# Side-chain changes in a nanobody against a halobacterial universal stress protein

The target was a universal stress protein from Halobacteria, possibly a single domain of it: MERALIVVDDGDSEIALLREAGELAAGVDAELILLALLSTEDVESDLETLEAIADIEHTEYSEDTVRKSAARAADSLAEDVFDDLEVSHTSVVTVSDDDRSEAILETATEYDCDHVFISGRKRSPTGKVVFGDTTQDVLLNFDGRVTVELT

The starting binder was a nanobody, numbered here sequentially along its chain: EVQLQASGGGLVQAGGSLRLSCAASGRALSDADSAWFRQAPGKEREFVTAIMKTFGWTSYTDSVKGRFTISRDNAKNTVYLEMNSLKPEDTAVYYCATLERRRSRRGSGSKLKTYWGQGTQVTVSS

In silico complex, binder last:
Amino acid sequence: MERALIVVDDGDSEIALLREAGELAAGVDAELILLALLSTEDVESDLETLEAIADIEHTEYSEDTVRKSAARAADSLAEDVFDDLEVSHTSVVTVSDDDRSEAILETATEYDCDHVFISGRKRSPTGKVVFGDTTQDVLLNFDGRVTVELT
Amino acid sequence: EVQLQASGGGLVQAGGSLRLSCAASGRALSDADSAWFRQAPGKEREFVTAIMKTFGWTSYTDSVKGRFTISRDNAKNTVYLEMNSLKPEDTAVYYCATLERRRSRRGSGSKLKTYWGQGTQVTVSS
């Protein structure tokens, strides 16, 4: 593991996996790419709230404001989770309504990641273990190693 | 309907600290953006800070940066405002608010609705 990708997309939902990725990366001196996935609805929602505040404060906000804030929040989360670890990390923000697996795979290729950390759900409607759509797509299409936390 | 109850105000000396709480009912705060506003005597209500539902990122008015910290506890459905290094200029009634997108009945869009809590008085003496 030289460079690994992990998704951070809603504040605190994958803290245990983020901590595990940080511990493994620190142990082998690997770099982490923190992928923040935003939908266009997320961006529109944040801009609406910022514009309501701007109407009161006469401040301008843009999509770039949301992107920078999301990156800063991801960095802050990582610094909190990794507070006792020496981990090199970089935050990447993507705004997309496409499948999450497509964004993950494209980012992993762009940053030359050899490892992906992903959270997934077990489904057993017929007594067989079935991964969720995002997890399955990453497992089938990523050319490297994948660590899956099942819940 | 959202109900917001702000508490934790009081009298404090300059340089002191207070922690305000805003407990919500009727809606989960994880589904809304949250903010604190304040109104000093004879002035219009002004923005203090906000915490967004998206990644919990925060925005602060310049006069409180580095002194005030907003946080959210989704399990307790409560938003907090930690106020440190308080100044007499911080004397005001503090209001919490939530901003929620509501589905429009006439169209496919959504509309922003602001819900206000009752104020809590903060008084900072010199």
């Amino acid at each position: 593991m030289e460079r690994a990708l992990i998704v951070v997309d809603d504040g605190d939902s994958e803290i245990a996996l983020l901590r595990e990725a940080g511990e493994l990366a620190a142990g082998v001196d690997a770099e982490l790419i923190l992928l923040a996935l935003l939908s266009t609805e997320d961006v529109e929602s944040d801009l609406e709230t910022l514009e309501a505040i701007a109407d009161i404060e006469h401040t301008e906000y843009s999509e770039d404001t949301v992107r920078k804030s999301a990156a800063r929040a991801a960095d802050s989360l990582a610094e909190d989770v990794f507070d006792d670890l020496e981990v090199s990390h970089t935050s990447v923000v993507t705004v997309s309504d496409d499948d999450r697996s497509e964004a993950i795979l494209e980012t992993a290729t762009e940053y030359d990641c050899d490892h992906v950390f992903i959270s997934g759900r077990k489904r057993s409607p017929t007594g067989k273990v079935v991964f969720g759509d995002t997890t399955q797509d990453v497992l089938l299409n990523f050319d490297g190693r994948v660590t899956v936390e099942l819940t | 309907e959202v109900q917001l109850q702000a508490s934790g105000g009081g009298l404090v000396q300059a340089g002191g600290s207070l922690r305000l709480s805003c407990a919500a009912s009727g809606r989960a705060l994880s589904d809304a953006d949250s903010a604190w506003f304040r109104q000093a005597p004879g002035k219009e209500r002004e923005f203090v800070t906000a915490i967004m539902k998206t990644f919990g990122w925060t925005s602060y008015t310049d006069s409180v940066k580095g002194r005030f910290t907003i946080s959210r506890d989704n399990a307790k459905n409560t938003v907090y405002l930690e106020m440190n290094s308080l100044k007499p200029e911080d004397t005001a009634v503090y209001y919490c608010a939530t901003l929620e997108r509501r589905r429009s009945r006439r169209g496919s869009g959504s509309k922003l609705k602001t819900y206000w809590g009752q104020g809590t008085q903060v008084t900072v003496s010199s």

All structures and binding effects were computed, and none was measured.

## Trp57Gln

The prediction was that, should Trp57Gln be made in CDR2, recognition of the target would deteriorate relative to the parent, the best design at each stage. Tryptophan had hydrogen-bonded to target Asp46 and lain against Asp46, Leu50 and Ser69. Glutamine gave no reliable pose, perhaps for want of the broad ring.

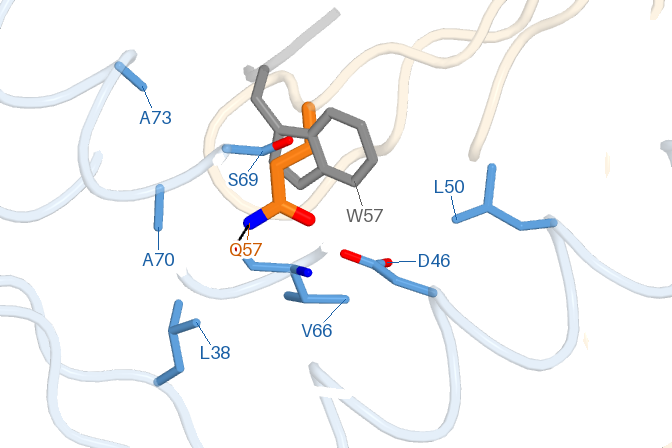
Trp57Gln near target Asp46, Leu50 and Ser69, with the old side chain gray, the new one orange and target residues blue. The close-ups each come from a single predicted structure, whose polar contacts are dashed; only those that persist from model to model count as bonds in the text.

## Leu112Tyr

Against the target, Leu112Tyr in CDR3 made for a worse predicted binder. Leucine had rested on target Thr49. The larger, more polar tyrosine may have fitted poorly, but no dependable complex emerged to show why.

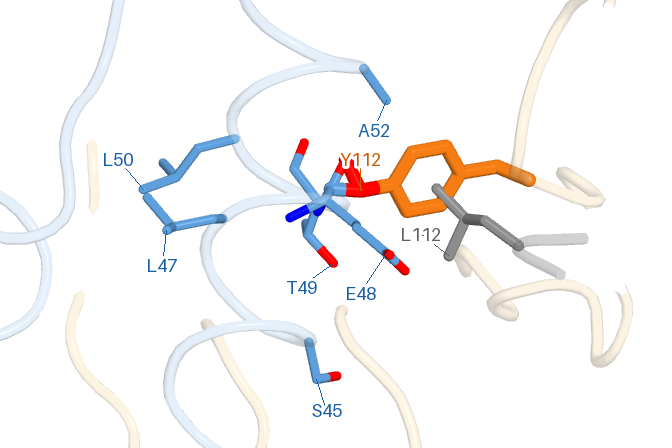
Leu112Tyr near target Glu48, Thr49 and Ala52.

## Asp33Ser

Asp33Ser in CDR1 was probably a neutral change, by computation, and was not kept. Serine removed a negative charge near target Asp46 and still touched Thr49, but gave up the hydrogen bond to it. Binder Arg101 also lost hydrogen bonds, so reduced repulsion may have offset weaker bonding.

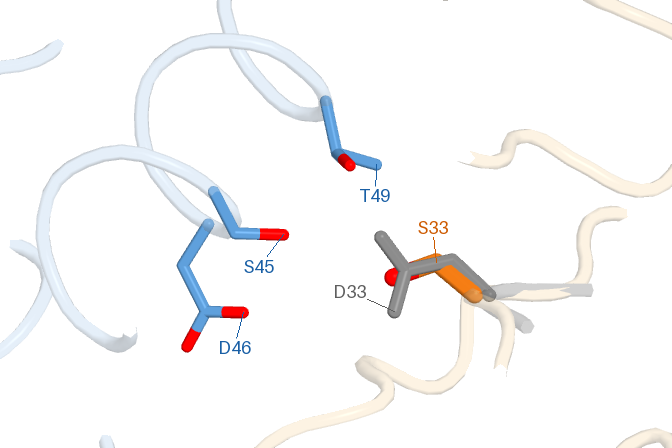
Asp33Ser beside target Ser45, Asp46 and Thr49.

## Arg101Phe

According to the prediction, the Arg101Phe variant bound far better than the parent, which it replaced. In CDR3, arginine had formed a salt bridge with target Glu48 and hydrogen bonds with Ser45 and Thr49. Phenylalanine instead lay along the helix, across Glu41, Glu44, Ser45 and Glu48, while binder Arg103 gained contacts with Thr40 and Glu41. Glutamates have nonpolar stems, and covering these may have been worth more than pairing charges.

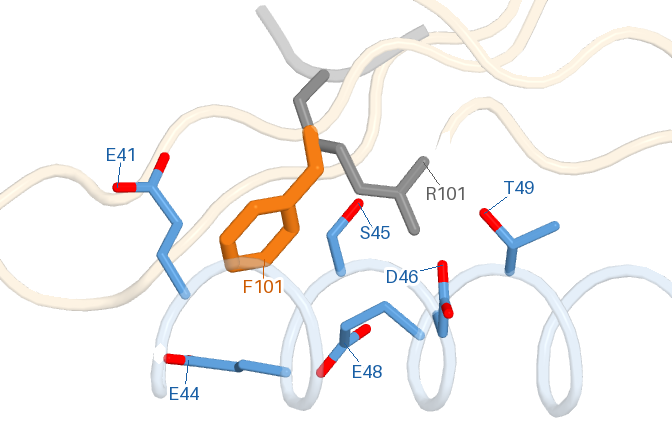
Arg101Phe beside target Glu41, Glu44, Ser45 and Glu48.

## Arg103Glu

With Arg103Glu in CDR3, modelled recognition deteriorated sharply. Arginine had hydrogen-bonded to target Thr40, touched Glu41 and formed a salt bridge with Glu44. Glutamate yielded no reliable pose, plausibly because it brought a negative charge to an acidic patch.

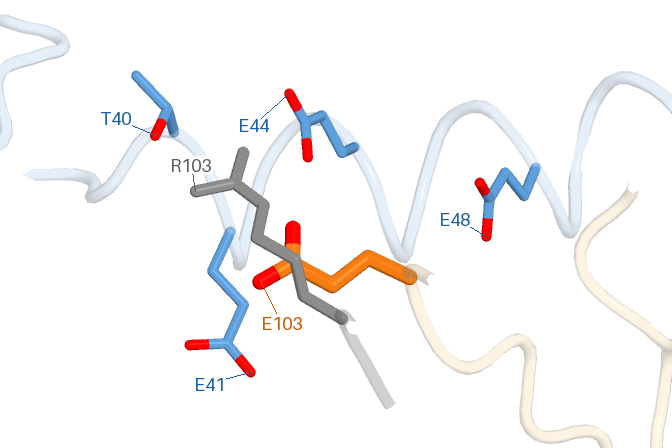
Arg103Glu near target Thr40, Glu41 and Glu44.

## Ser110Ala

Ser110Ala in CDR3 made for a worse binder in the model. Serine had hydrogen-bonded to target Glu44, whereas alanine held no lasting contact. Binder Phe101 lost Glu41 and Glu44, and new packing elsewhere did not compensate. The hydroxyl may have helped to seat the loop.

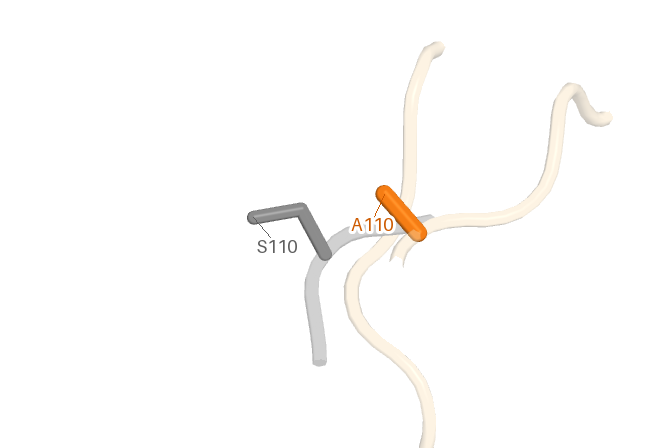
Ser110Ala, with the old binder overlaid on the new pose and no target residue close enough to draw.

## Met52Phe

Met52Phe in CDR2 was computed to be a probable improvement and was carried forward. Both side chains touched target Asp46, Thr49 and Leu50, so the contacts alone did not explain the gain. A rigid ring may have filled the space more snugly than flexible methionine.

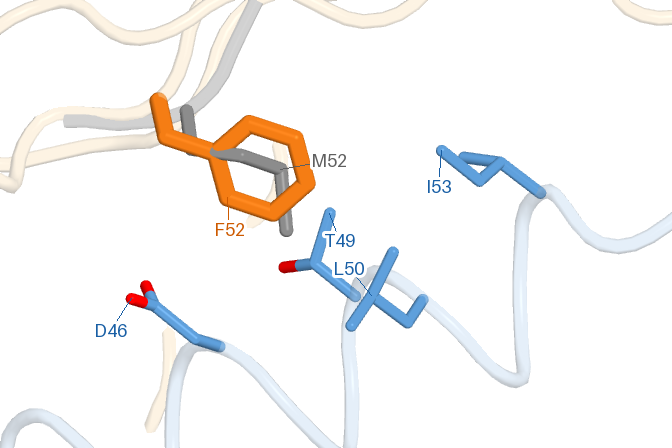
Met52Phe beside target Asp46, Thr49, Leu50 and Ile53.

## Asp33Leu

The Asp33Leu variant was predicted to bind far worse than the parent. Aspartate had hydrogen-bonded to target Thr49, and leucine gave no trustworthy complex. Since serine had been tolerated without that bond, the likelier cause was a bulky, nonpolar group in a polar spot.

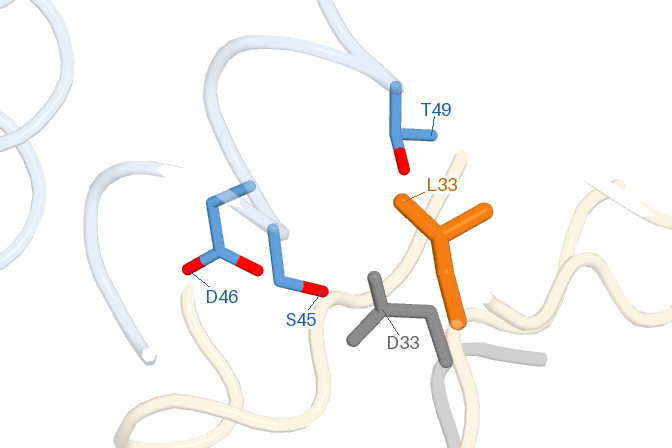
Asp33Leu beside target Ser45, Asp46 and Thr49.

## Phe101Gln

Should Phe101Gln be made, the model indicated, recognition would deteriorate. Glutamine touched target Ser45 and hydrogen-bonded to Glu48, but did not cover Glu41 or Glu44 as the ring had. Binder Arg103 lost its links to Thr40, Glu41 and Glu44, suggesting that the ring also supported this neighbor.

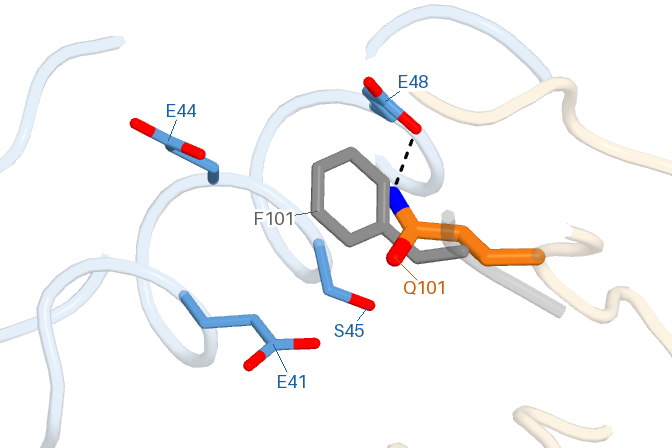
Phe101Gln beside target Glu41, Glu44, Ser45 and Glu48.

## Lys53Arg

Against the target, Lys53Arg in CDR2 left predicted binding about unchanged, and lysine stayed. A hydrogen bond to target Ser45 gave way to a salt bridge with Asp42, apparently an even exchange between two long, positive side chains.

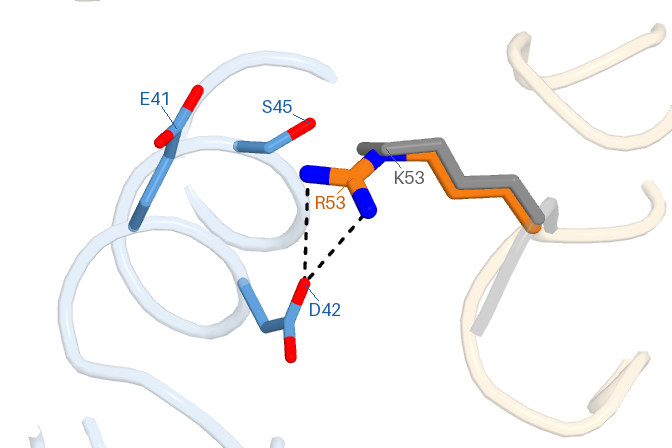
Lys53Arg near target Glu41, Asp42 and Ser45.

## Leu99Ile

Leu99Ile in CDR3 was probably neutral, as modelled, and was not adopted. Leucine had grazed target Thr49 and Ala52, and isoleucine grazed Thr49 and Ile53. With so little contact, the position of the branch seemed to matter little.

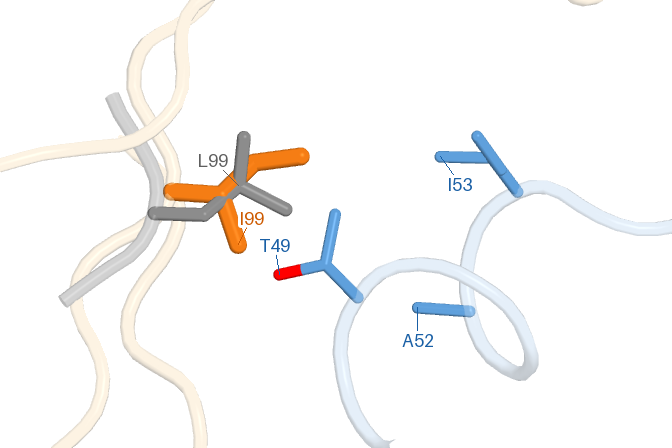
Leu99Ile near target Thr49, Ala52 and Ile53.

## Phe52Gly

According to the prediction, the Phe52Gly variant bound far worse than the parent. Glycine retained none of the ring's packing on target Asp46, Thr49 and Leu50. The pose shifted, separating binder Trp57 from Ser69 and Phe101 from Glu41 while other contacts formed. Bulk here appeared to position the wider interface.

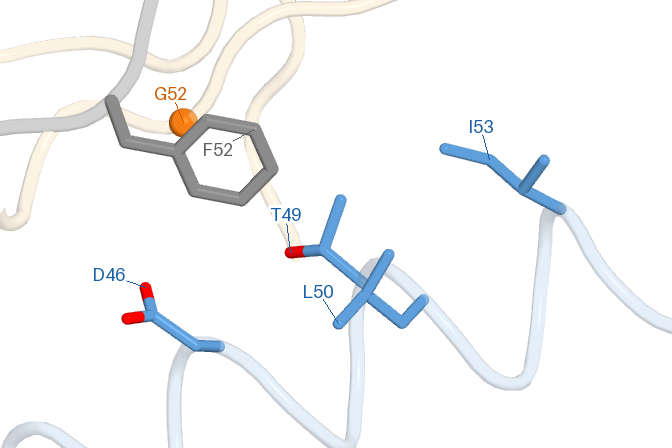
Phe52Gly beside target Asp46, Thr49, Leu50 and Ile53.

## Trp57Leu

Once Trp57Leu was made, computed recognition deteriorated greatly. Leucine touched target Val66 and Ser69 but lost tryptophan's hold on Asp46 and Leu50. The binder moved, and its Asp33 left target Thr49. Nonpolar character alone seemed insufficient, as polarity alone had been with glutamine.

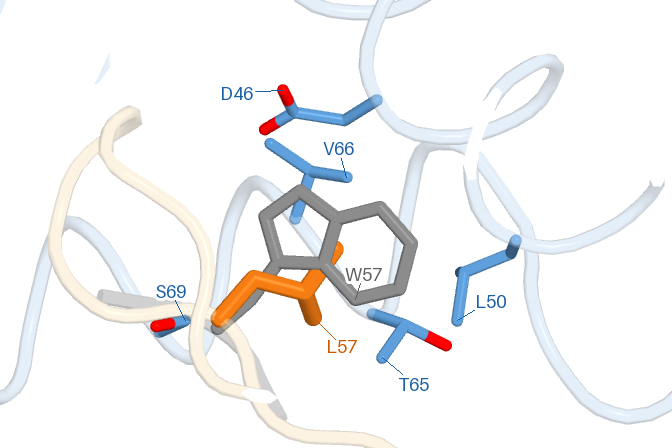
Trp57Leu near target Asp46, Leu50, Val66 and Ser69, with the old binder overlaid on the new pose.

## Phe101Arg

The reversion Phe101Arg made for a worse predicted binder. Arginine regained its salt bridge with target Glu48 and touched Ser45, but left Glu41 and Glu44 uncovered. Binder Arg103 again lost Thr40 and Glu41, supporting the view that coverage outweighed charge at position 101.

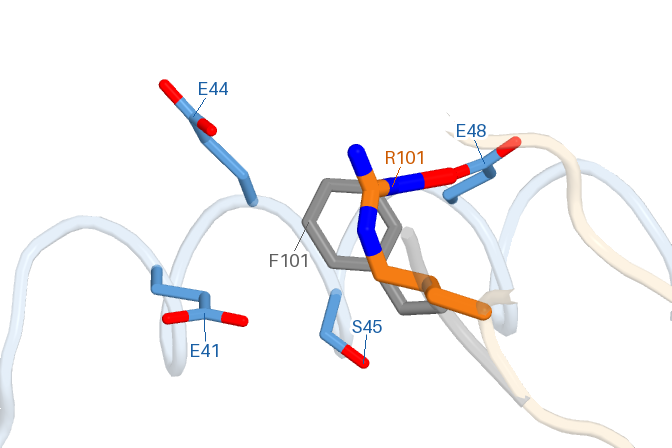
Phe101Arg beside target Glu41, Glu44, Ser45 and Glu48.

## Phe101Asn

Phe101Asn probably weakened binding, judging by the model. Of the ring's partners, the short amide kept only target Ser45, to which it hydrogen-bonded. As with glutamine, binder Arg103 lost Thr40, Glu41 and Glu44, so a local polar bond seemed a poor substitute for broad packing.

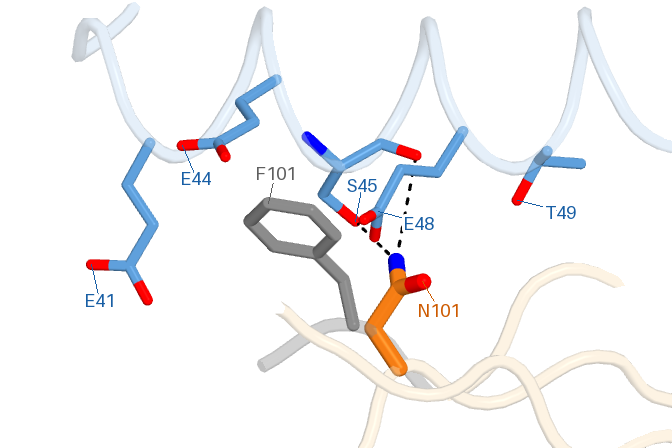
Phe101Asn beside target Glu41, Glu44, Ser45 and Glu48.

## Phe55Leu

The Phe55Leu variant was predicted to bind better and became the parent. In CDR2, phenylalanine had touched target Val8, Asp9 and Ala73. Leucine kept Val8 and Asp9 and exchanged Ala73 for Ala36 and Ala70, although binder Thr54 lost packing on Asp42 and Asp46. The smaller, branched side chain may have settled better into this largely nonpolar site.

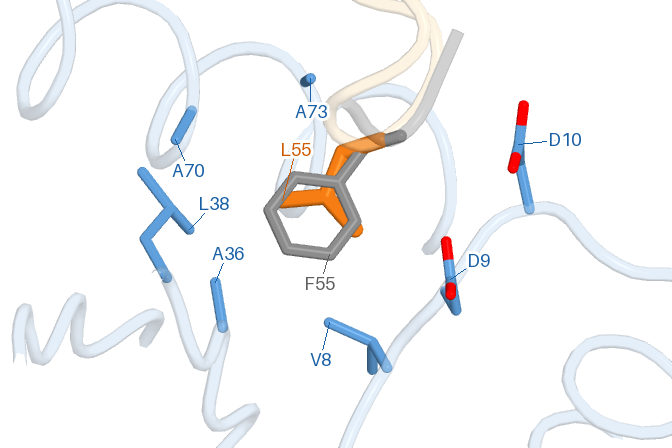
Phe55Leu among target Val8, Asp9, Ala36, Ala70 and Ala73.

## Trp57Tyr

Should Trp57Tyr be made, recognition was expected to continue essentially unaltered, and tryptophan was retained. Tyrosine lost target Leu50 but preserved the hydrogen bond to Asp46 and the packing on Asp46 and Ser69. An aromatic ring bearing a hydrogen-bond donor, which neither glutamine nor leucine offered, appeared to be the requirement.

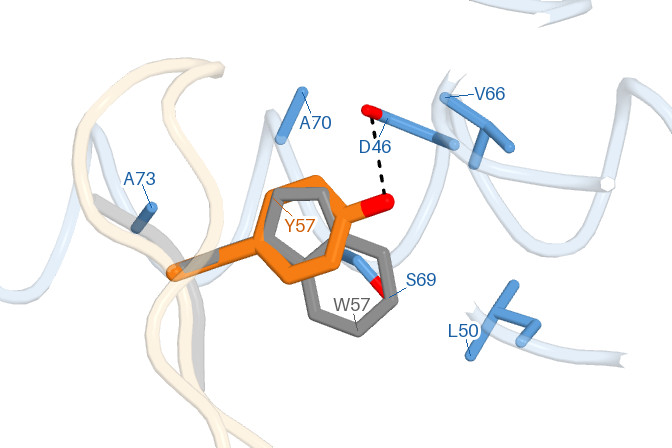
Trp57Tyr near target Asp46, Leu50 and Ser69.

## Asp33Asn

Against the target, Asp33Asn made for an unchanged binder in the prediction and was not kept. Asparagine maintained the hydrogen bond and packing with target Thr49 without the charge near Asp46. Binder Leu99 gained packing on Thr49, while Lys53 lost its bond to Ser45. Small size and polarity seemed more important than charge.

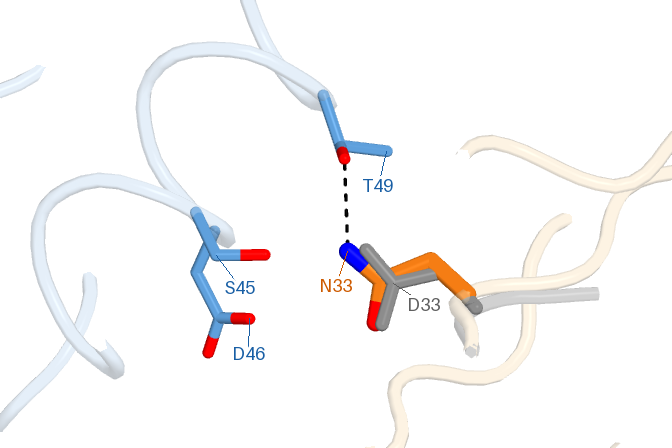
Asp33Asn beside target Ser45, Asp46 and Thr49.

## The resulting design and the target's preferences

The best design combined Arg101Phe, Met52Phe and Phe55Leu, and was predicted to bind far better than the starting nanobody, through a confidently modelled interface: EVQLQASGGGLVQAGGSLRLSCAASGRALSDADSAWFRQAPGKEREFVTAIFKTLGWTSYTDSVKGRFTISRDNAKNTVYLEMNSLKPEDTAVYYCATLEFRRSRRGSGSKLKTYWGQGTQVTVSS

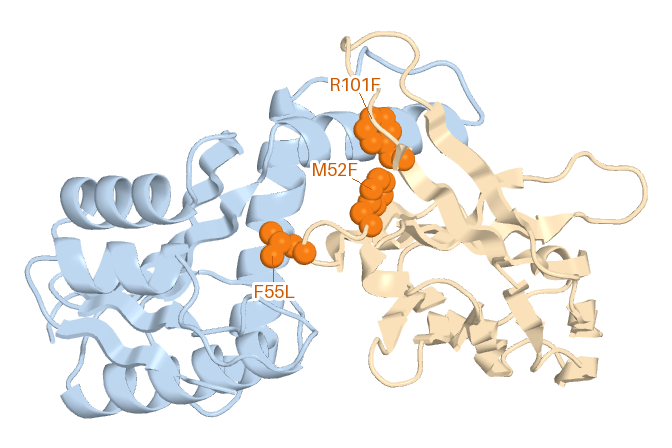
The whole final complex, with the target pale blue, the binder pale orange and the side chains that differ from the start as orange spheres.

The predictions favored close packing along the target's acidic helix, from Thr40 to Ile53. In the binder, this meant phenylalanine at 101 over the target glutamates, phenylalanine at 52 against target Asp46, Thr49 and Leu50, and tryptophan or tyrosine at 57 bonding to target Asp46. Leucine was preferred to phenylalanine at 55, beside target Val8 and Ala36. Binder Arg103 and Ser110 supplied polar partners for target Glu44, and position 33 suited a small polar residue. Positions 53 and 99 tolerated conservative changes.

The predictions disfavored polar replacements at 101, glycine at 52, non-aromatic residues at 57, leucine at 33, tyrosine at 112, loss of the hydroxyl at 110 and a negative charge at 103. On this acidic surface, they favored keeping a positive charge at 103 but placing a neutral ring at 101.